Target, an FCP1 homology domain-containing protein from Candidatus Levybacteria: MKLSSKKPIVLFDIDYTLFDTALFKQSGLSMHKIYAEVTQTLDGLNNFATLGIFSKGETQFQKTKLEKTGMAKFFKEENVHIFDNKDANLIKIIDKYKGLKIFIIDDKLEILYSAKMYMDQLFTIWVKRGWYAENQKAIPDFIPDAEVENLSDVVRIVKSNV

Starting antibody Fv: VH: EVKLEESGGGLVQPGGSMKLSCVASGIEFRYSITSWVRQSPEKGLEWVAEIDTDYFGYATHYAASVKGRFTISRDDSKSSVYLQMNNLRPEDTGIYYCTTVSELLPNGEYWGQGTSLTVSS VL: DIVLTQSPASLAVSLGQRATISCRASESVIFRGATLLNWFQQRPGQPPKLLIYAASNLASGVPARFSGSGSGTDFSLNIHPMEEDDTAMYFCQQTRSYPRTFGGGTKLEIK

The two are predicted to dock like this:
Amino acid sequence: MKLSSKKPIVLFDIDYTLFDTALFKQSGLSMHKIYAEVTQTLDGLNNFATLGIFSKGETQFQKTKLEKTGMAKFFKEENVHIFDNKDANLIKIIDKYKGLKIFIIDDKLEILYSAKMYMDQLFTIWVKRGWYAENQKAIPDFIPDAEVENLSDVVRIVKSNV
Amino acid sequence: EVKLEESGGGLVQPGGSMKLSCVASGIEFRYSITSWVRQSPEKGLEWVAEIDTDYFGYATHYAASVKGRFTISRDDSKSSVYLQMNNLRPEDTGIYYCTTVSELLPNGEYWGQGTSLTVSS
Amino acid sequence: DIVLTQSPASLAVSLGQRATISCRASESVIFRGATLLNWFQQRPGQPPKLLIYAASNLASGVPARFSGSGSGTDFSLNIHPMEEDDTAMYFCQQTRSYPRTFGGGTKLEIK
């Protein structure tokens, strides 16, 4: 039986969210790895959600992370958004998916806050791992819609909040 | 062709100061982590200092033996990294290599030819 | 600081034979599932050149006669067959922790 609702869009950051950036740095930028639960998470979402990337960085540098880890196959190019200035492009990317249920998954609270302030009905998921989780300051009066230590619960969270 | 060219070495008395420079060509330097490594007959290869990319906030790291005396810095617009060395000691004597790593480099890591520093009275 | 101890300090190997150089770390060099132990070759009058990264991966352009192996704290660099151009100093390096550290080196020459 097929449900007739529009598919949600799930936008992932790359670094510290899908890609093990701590390992990448400590290895002298030689080891390209994803976290252990990432493939299962992307597989579990792929049948009922559109998967996208919203990442800060230089396009080729960040695309290499997707290619060398085998993640690129999960994301259609039209849903891969890489910008030197992620904040300056946030509204444009959210507006591209206007009319869909939008999930944004990121380790940085500032991006999640800005997204929520622009569009209150989108769903923010904070991934509490990596450098920013340990070192960034809390944003007063902002609580992400969900907080996770890794992506293991993301399929359940997305299904429960469409 | 990737090239790293160190300069600024020479003879200096104990307690003196010296600034080393390294200029990179043939790479996208702003995406490279850059380090200084020194070599002497007595201590072999010794990592000295490292400066991360803009992406990692230009974070710096130092060997304990040089912390507080040496300062690593970079200027991405000039594809350059520097090592300011103050209060030099005889044990700082050696060949100083500039090294880079980047996912965009063909072999993953490059070293310059080195510049010689001698700290002696 | 992670101390890397290489053995032997000097090794002479006949052309065509196997050279084995050992590196022992004072503590594990595993970081997030990867073994952050590298090998460098330094020919006379030249800077070091990366041969092996993450214990067993060949750097670009390095011949297959070089191989690395080991786990946790005990590592080996193997060269087989030994060739004239392999006369050099060889160093292991760890990048698991700051400070990055090197082994004391092994001088390899033709017997």
């Amino acid at each position: 039986m097929k449900l007739s609702s529009k598919k949600p869009i799930v936008l992932f950051d790359i670094d510290y969210t899908l890609f093990d950036t701590a390992l990448f740095k400590q290895s002298g930028l030689s080891m390209h790895k994803i976290y252990a639960e990432v493939t299962q998470t992307l597989d579990g979402l792929n049948n009922f959600a559109t998967l996208g990337i919203f990442s800060k960085g230089e396009t080729q540098f960040q695309k290499t992370k997707l290619e060398k880890t085998g993640m690129a196959k999960f994301f259609k190019e039209e849903n891969v958004h890489i910008f030197d200035n992620k904040d300056a492009n946030l509204i444009k990317i959210i507006d591209k998916y206007k009319g869909l249920k939008i999930f944004i998954i990121d380790d940085k609270l500032e991006i999640l806050y800005s997204a929520k302030m622009y569009m209150d009905q989108l769903f923010t998921i904070w991934v509490k791992r990596g450098w920013y989780a340990e070192n960034q300051k809390a944003i007063p009066d902002f609580i992400p819609d969900a907080e996770v230590e890794n992506l293991s619960d993301v399929v359940r969270i997305v299904k429960s909040n469409v | 062709e990737v090239k790293l060219e160190e300069s600024g070495g020479g003879l200096v008395q104990p307690g003196g100061s010296m600034k080393l420079s390294c200029v990179a060509s043939g790479i996208e330097f702003r995406y490279s982590i850059t380090s200084w490594v020194r070599q002497s007959p007595e201590k072999g290869l010794e990592w000295v200092a490292e400066i991360d990319t803009d992406y990692f906030g230009y974070a710096t790291h130092y060997a304990a033996s040089v912390k507080g005396r040496f300062t690593i810095s970079r200027d991405d617009s000039k594809s350059s990294v520097y090592l300011q060395m103050n209060n030099l000691r005889p044990e700082d004597t050696g060949i100083y290599y500039c090294t880079t790593v980047s996912e965009l480099l063909p072999n993953g890591e490059y070293w310059g030819q080195g510049t010689s520093l001698t700290v002696s009275s | 600081d992670i101390v890397l101890t290489q053995s032997p300090a000097s090794l002479a190997v006949s052309l065509g034979q196997r050279a084995t150089i050992s590196c022992r770390a004072s503590e594990s060099v595993i970081f997030r599932g990867a073994t952050l132990l590298n090998w460098f070759q330094q020919r006379p009058g030249q800077p070091p050149k990366l041969l092996i990264y993450a214990a067993s991966n060949l750097a670009s352009g390095v011949p297959a006669r070089f191989s690395g192996s080991g786990s946790g704290t005990d590592f080996s660099l193997n060269i087989h067959p030994m060739e004239e151009d392999d006369t050099a100093m060889y160093f292991c390096q760890q990048t698991r922790s700051y400070p990055r550290t090197f082994g004391g080196g092994t001088k390899l020459e033709i017997k």

The site centered on a helical stretch of the target, T21 to S27, and the loop that follows it, with further contacts near D15, E58 and F61. Antibody residues are marked HC (heavy chain) or LC (light chain) and numbered sequentially along each chain; unmarked residues belong to the target. All structures and effects described here were computed, and none was measured. Each mutant was compared with the parent, the best design up to that point.

## Mutant 1: LC R96->Y

LC R96->Y, in CDR-L3, was expected to reduce affinity. Arginine and tyrosine both hydrogen-bonded to Q26 through their backbone, so this contact did not explain the difference. Arginine was retained.

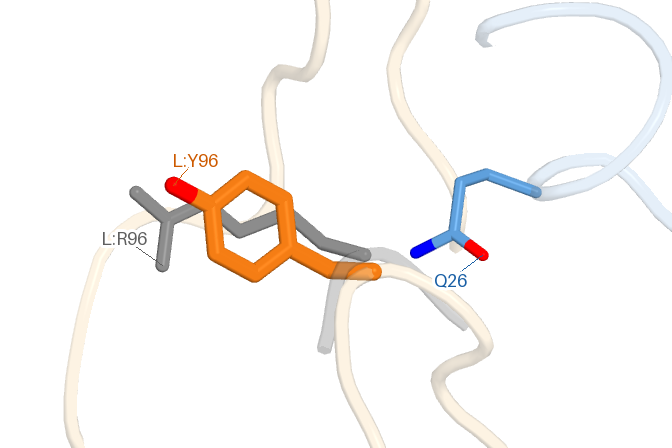
LC R96->Y beside target Q26, with the old side chain in gray, the new one in orange and target residues in blue. In every panel, a dashed line is a polar contact in that particular model; the text follows the consensus of the predictions, so the two can differ.

## Mutant 2: HC L104->I

Predicted affinity was essentially unchanged by HC L104->I in CDR-H3. Leucine only grazed Q60, and isoleucine made no lasting contact, so there was probably little to lose. The parent was kept.

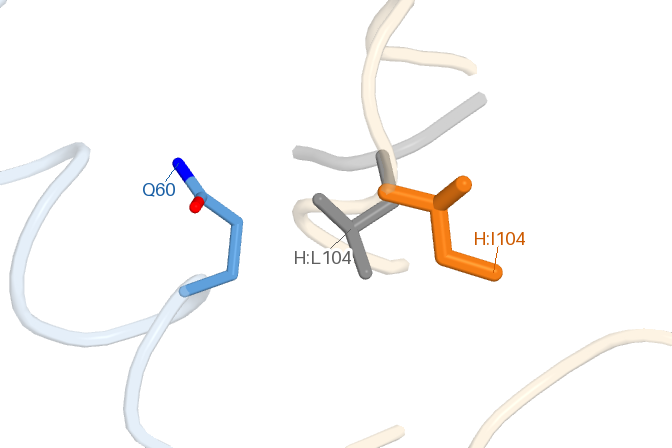
HC L104->I near target Q60.

## Mutant 3: HC G57->D

The CDR-H2 substitution HC G57->D was expected to enhance affinity. Glycine had made no persistent contact, whereas aspartate hydrogen-bonded to Y132. Nearby, HC Y55 gained contacts with D107 and K108, although LC A34 and LC A54 lost packing. A carboxylate is a good acceptor for a tyrosine hydroxyl and may have helped anchor the loop. This mutant became the parent.

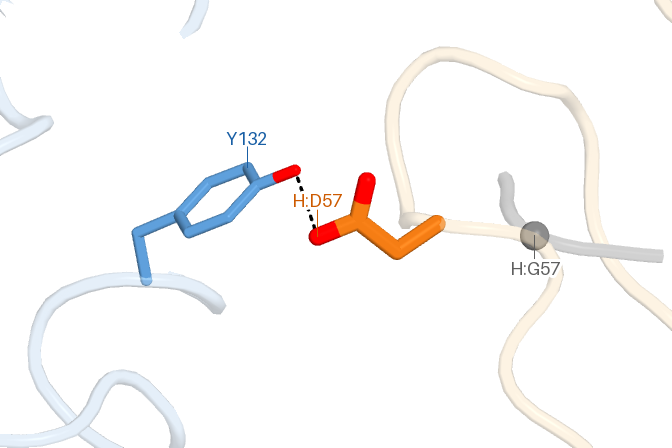
HC G57->D with target Y132.

## Mutant 4: LC R100->Y

With LC R100->Y, in CDR-L3, the models pointed to enhanced affinity. Arginine's hydrogen bond to Q26 gave way to tyrosine packing against the same residue. CDR-H2 also shifted: HC Y55 moved from D15 toward K56 and G57, and HC D54 exchanged its salt bridge with K56 for a backbone hydrogen bond. A broad ring may suit the glutamine better than a flexible, charged side chain. The substitution was carried forward.

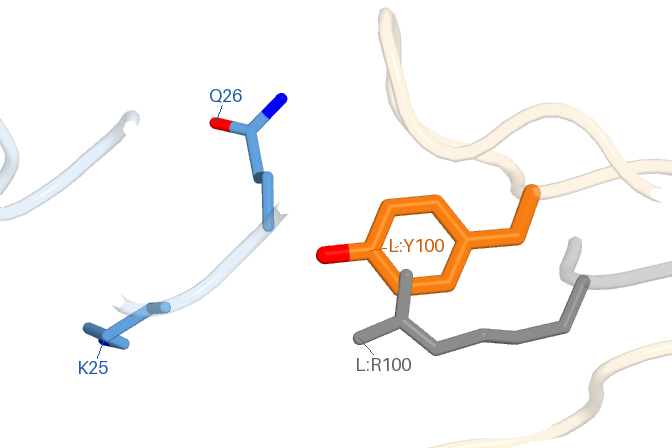
LC R100->Y with target K25 and Q26.

## Mutant 5: LC L36->R

A large reduction in affinity was expected from LC L36->R in CDR-L1. Leucine had packed against L23, Q26 and S27 on the target helix. The mutant could not be placed with confidence, so its contacts are unknown; a long, charged side chain plausibly fitted this spot poorly. Leucine stayed.

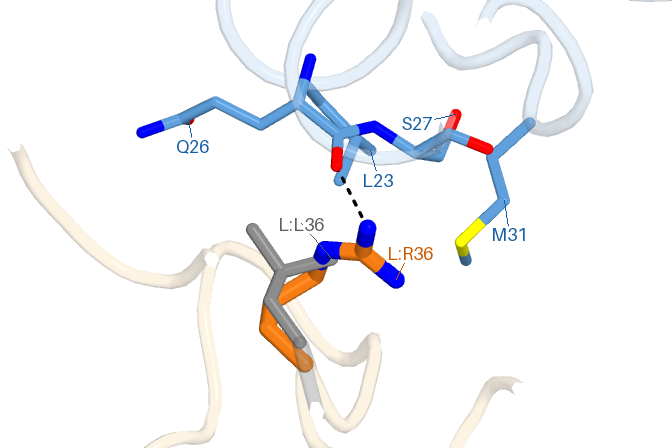
LC L36->R with target L23, Q26, S27 and M31.

## Mutant 6: LC Y100->S

LC Y100->S was expected to reduce affinity. Serine kept none of the ring's packing on Q26, and HC Y55 lost contacts with K56 and D84. Taken with the earlier arginine, this suggested that the position benefits from both reach and a flat packing surface. Tyrosine was retained.

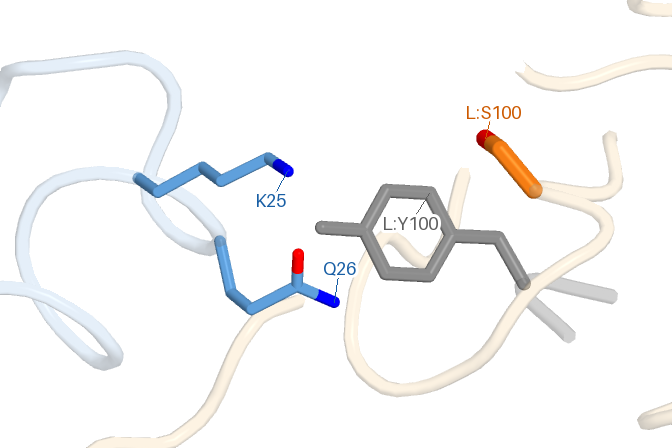
LC Y100->S with target K25 and Q26.

## Mutant 7: HC D57->G

The reversion HC D57->G was expected to reduce affinity sharply. In the current parent, aspartate formed salt bridges with K56 and K108 as well as hydrogen-bonding to and packing on Y132. Glycine offered only a backbone hydrogen bond to Y132, and HC Y55 and HC F56 each lost some packing. The charge pairing thus appeared central to seating CDR-H2, and aspartate was kept.

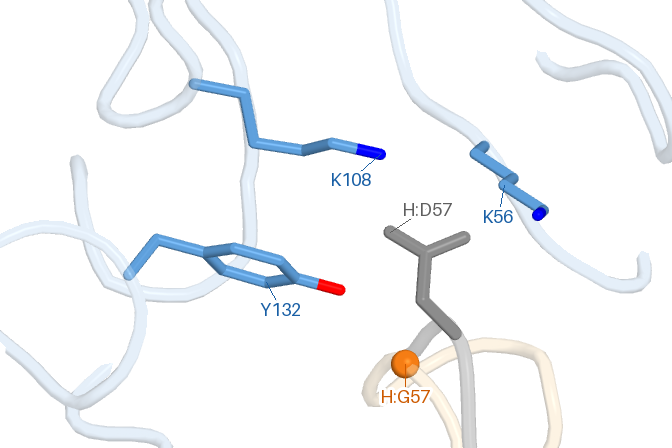
HC D57->G with target K56, K108 and Y132.

## Mutant 8: LC L36->N

For LC L36->N, the prediction was a steep fall in affinity. Asparagine lost the contact with L23 and only brushed Q26 and S27. Since arginine had also fared badly, the likely requirement was a nonpolar side chain fitted to this face of the helix. The parent stood.

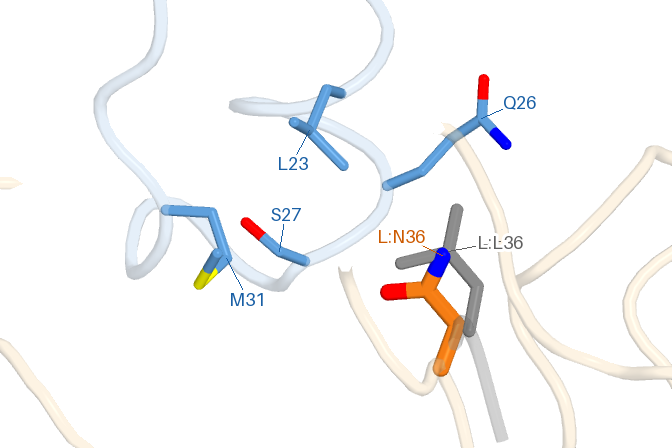
LC L36->N with target L23, Q26, S27 and M31.

## Mutant 9: LC A34->F

LC A34->F, in CDR-L1, left expected affinity about where it was. Alanine had packed on M31, and phenylalanine reached L23 and K33 as well. The larger contact surface brought no evident benefit, and the substitution was not adopted.

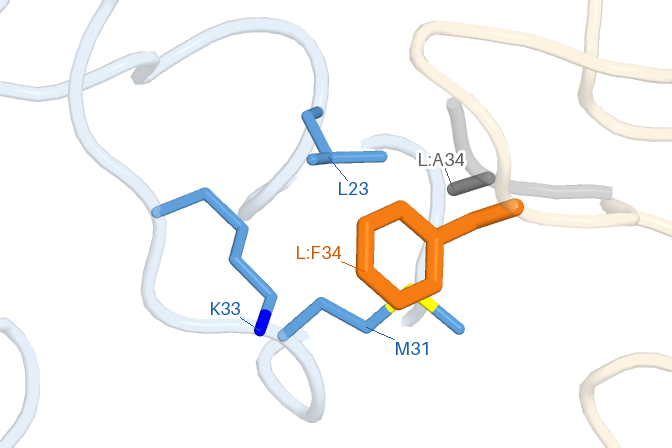
LC A34->F with target L23, M31 and K33.

## Mutant 10: HC Y55->H

Reduced affinity was expected for HC Y55->H in CDR-H2. Tyrosine had lain against K56, G57, E58 and D84, hydrogen-bonding to the last. Histidine instead hydrogen-bonded to D15 and the K56 backbone, while HC Y31 and HC L104 lost their packing on F61. The new polar contacts apparently could not replace the larger ring's packing, and tyrosine remained.

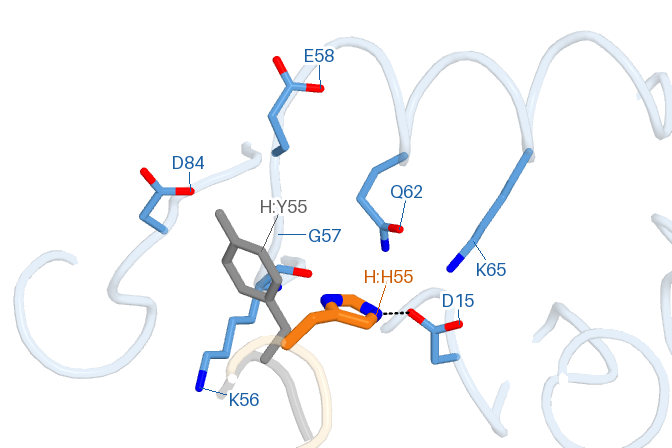
HC Y55->H with surrounding target residues, including D15, K56, G57, E58 and D84.

## Mutant 11: LC Y98->W

No appreciable change in affinity was predicted for LC Y98->W in CDR-L3. Tyrosine lay at the margin of Q26, and tryptophan found no consistent partner. Either ring seemed peripheral, and the parent was kept.

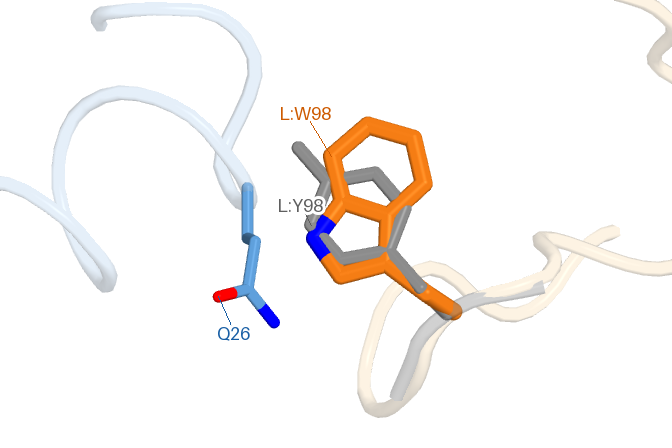
LC Y98->W near target Q26.

## Mutant 12: HC D52->N

HC D52->N, in CDR-H2, was expected to reduce affinity. The salt bridge with K25 became a hydrogen bond, and HC Y55 lost its packing on E58 and its hydrogen bond to D84. Because asparagine nearly matches aspartate in shape, the missing charge was the likeliest cause. Aspartate was retained.

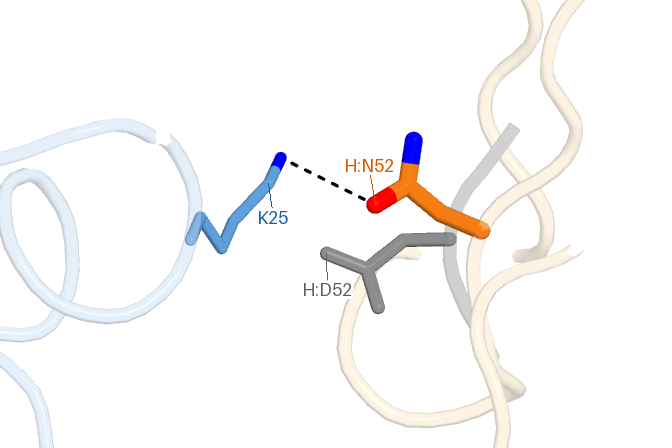
HC D52->N with target K25.

## Mutant 13: LC T95->N

Expected affinity fell with LC T95->N in CDR-L3. Both residues hydrogen-bonded to Q26 in the same way, so the local contacts did not account for the result. Farther off, HC D54 and HC Y55 lost contacts with K56, while HC E50 gained a salt bridge with K25, hinting at a shifted pose. Threonine stayed.

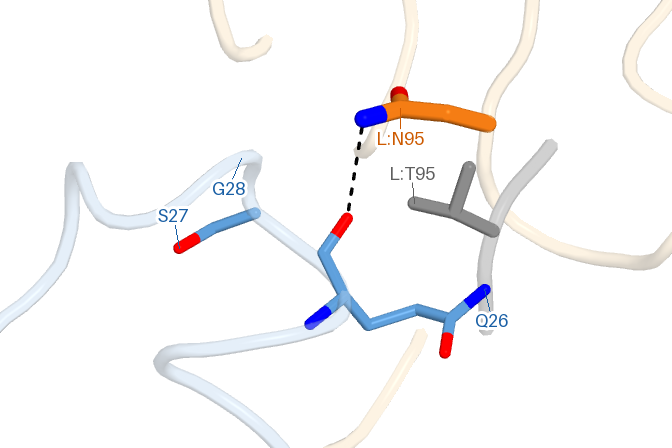
LC T95->N with target Q26, S27 and G28.

## Mutant 14: HC D54->G

The substitution HC D54->G was expected to reduce affinity greatly. Aspartate had hydrogen-bonded to K56 through its backbone, whereas glycine scarcely reached that lysine. HC Y55 also lost packing on E58, and HC F56 on Y16. Glycine's flexibility may have loosened CDR-H2, and the loss of negative charge near K56 may have contributed. The parent was kept.

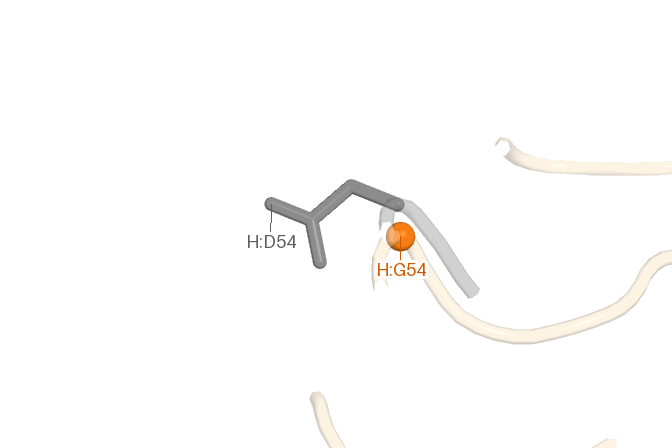
HC D54->G, with no target residue close enough to be drawn.

## Mutant 15: LC A34->K

LC A34->K was predicted to have little effect on affinity. Lysine extended alanine's M31 contact to L23 and K33, while bringing a like charge close to K33. With small, aromatic and charged residues all faring similarly, the position appeared tolerant. Alanine was retained.

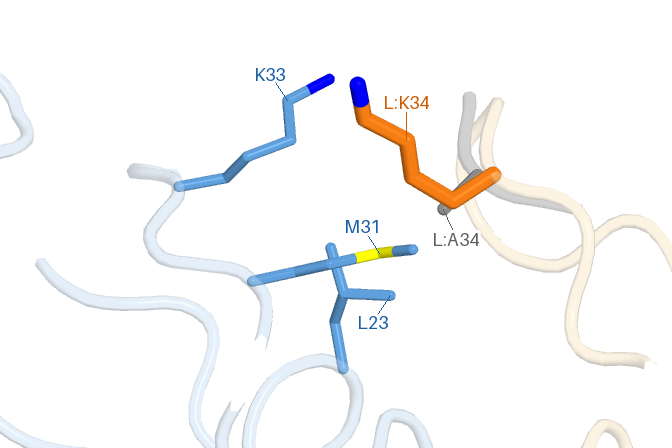
LC A34->K with target L23, M31 and K33.

## Mutant 16: LC F31->L

In CDR-L1, LC F31->L was expected to enhance affinity. Phenylalanine had packed on A22 and L23; leucine kept only L23, and HC E50 gained a salt bridge with K25. The smaller side chain may have let the antibody settle better against the helix. That salt bridge had also appeared with LC T95->N, however, so the contacts explained the gain only in part. The substitution was adopted.

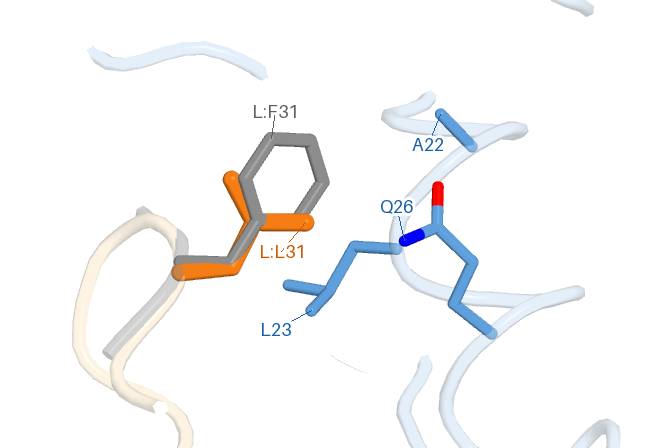
LC F31->L with target A22, L23 and Q26.

## What the target favors

The best design carried HC G57->D/LC F31->L/LC R100->Y. Its predicted affinity was far higher than that of the starting antibody, and its interface was modelled with confidence.

Final design: VH: EVKLEESGGGLVQPGGSMKLSCVASGIEFRYSITSWVRQSPEKGLEWVAEIDTDYFDYATHYAASVKGRFTISRDDSKSSVYLQMNNLRPEDTGIYYCTTVSELLPNGEYWGQGTSLTVSS VL: DIVLTQSPASLAVSLGQRATISCRASESVILRGATLLNWFQQRPGQPPKLLIYAASNLASGVPARFSGSGSGTDFSLNIHPMEEDDTAMYFCQQTRSYPYTFGGGTKLEIK

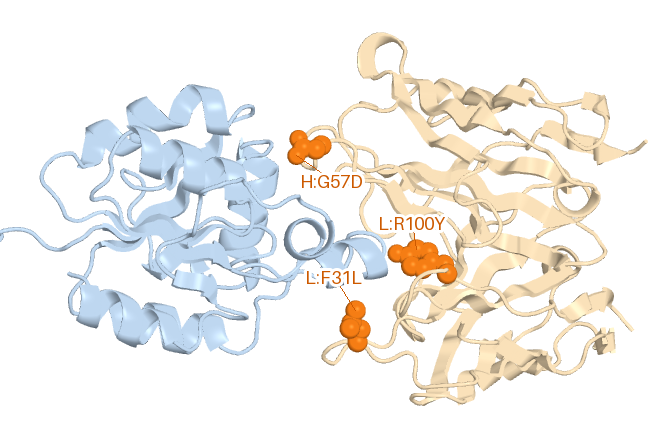
The whole final complex, with the target in pale blue, the antibody in pale orange and the side chains that differ from the start as orange spheres.

The predictions favored an acidic CDR-H2 facing the target's lysines: HC D52 paired with K25, HC D57 with K56 and K108 as well as Y132, and HC D54 lay beside K56. Within that loop, tyrosine was preferred to histidine at HC 55, where it covered K56 to E58 and hydrogen-bonded to D84.

Along the target helix, they favored fitted packing, with leucines at LC 31 and LC 36 against L23 and tyrosine at LC 100 against Q26. LC T95 and LC R96 were best left as they were, whereas LC 34, LC 98 and HC 104 tolerated the substitutions tried without gaining from them.

The changes to avoid, by these predictions, were removing the CDR-H2 carboxylates, above all by glycine at HC 54 or HC 57, placing a polar or charged residue at LC 36, and shrinking the rings at HC 55 or LC 100.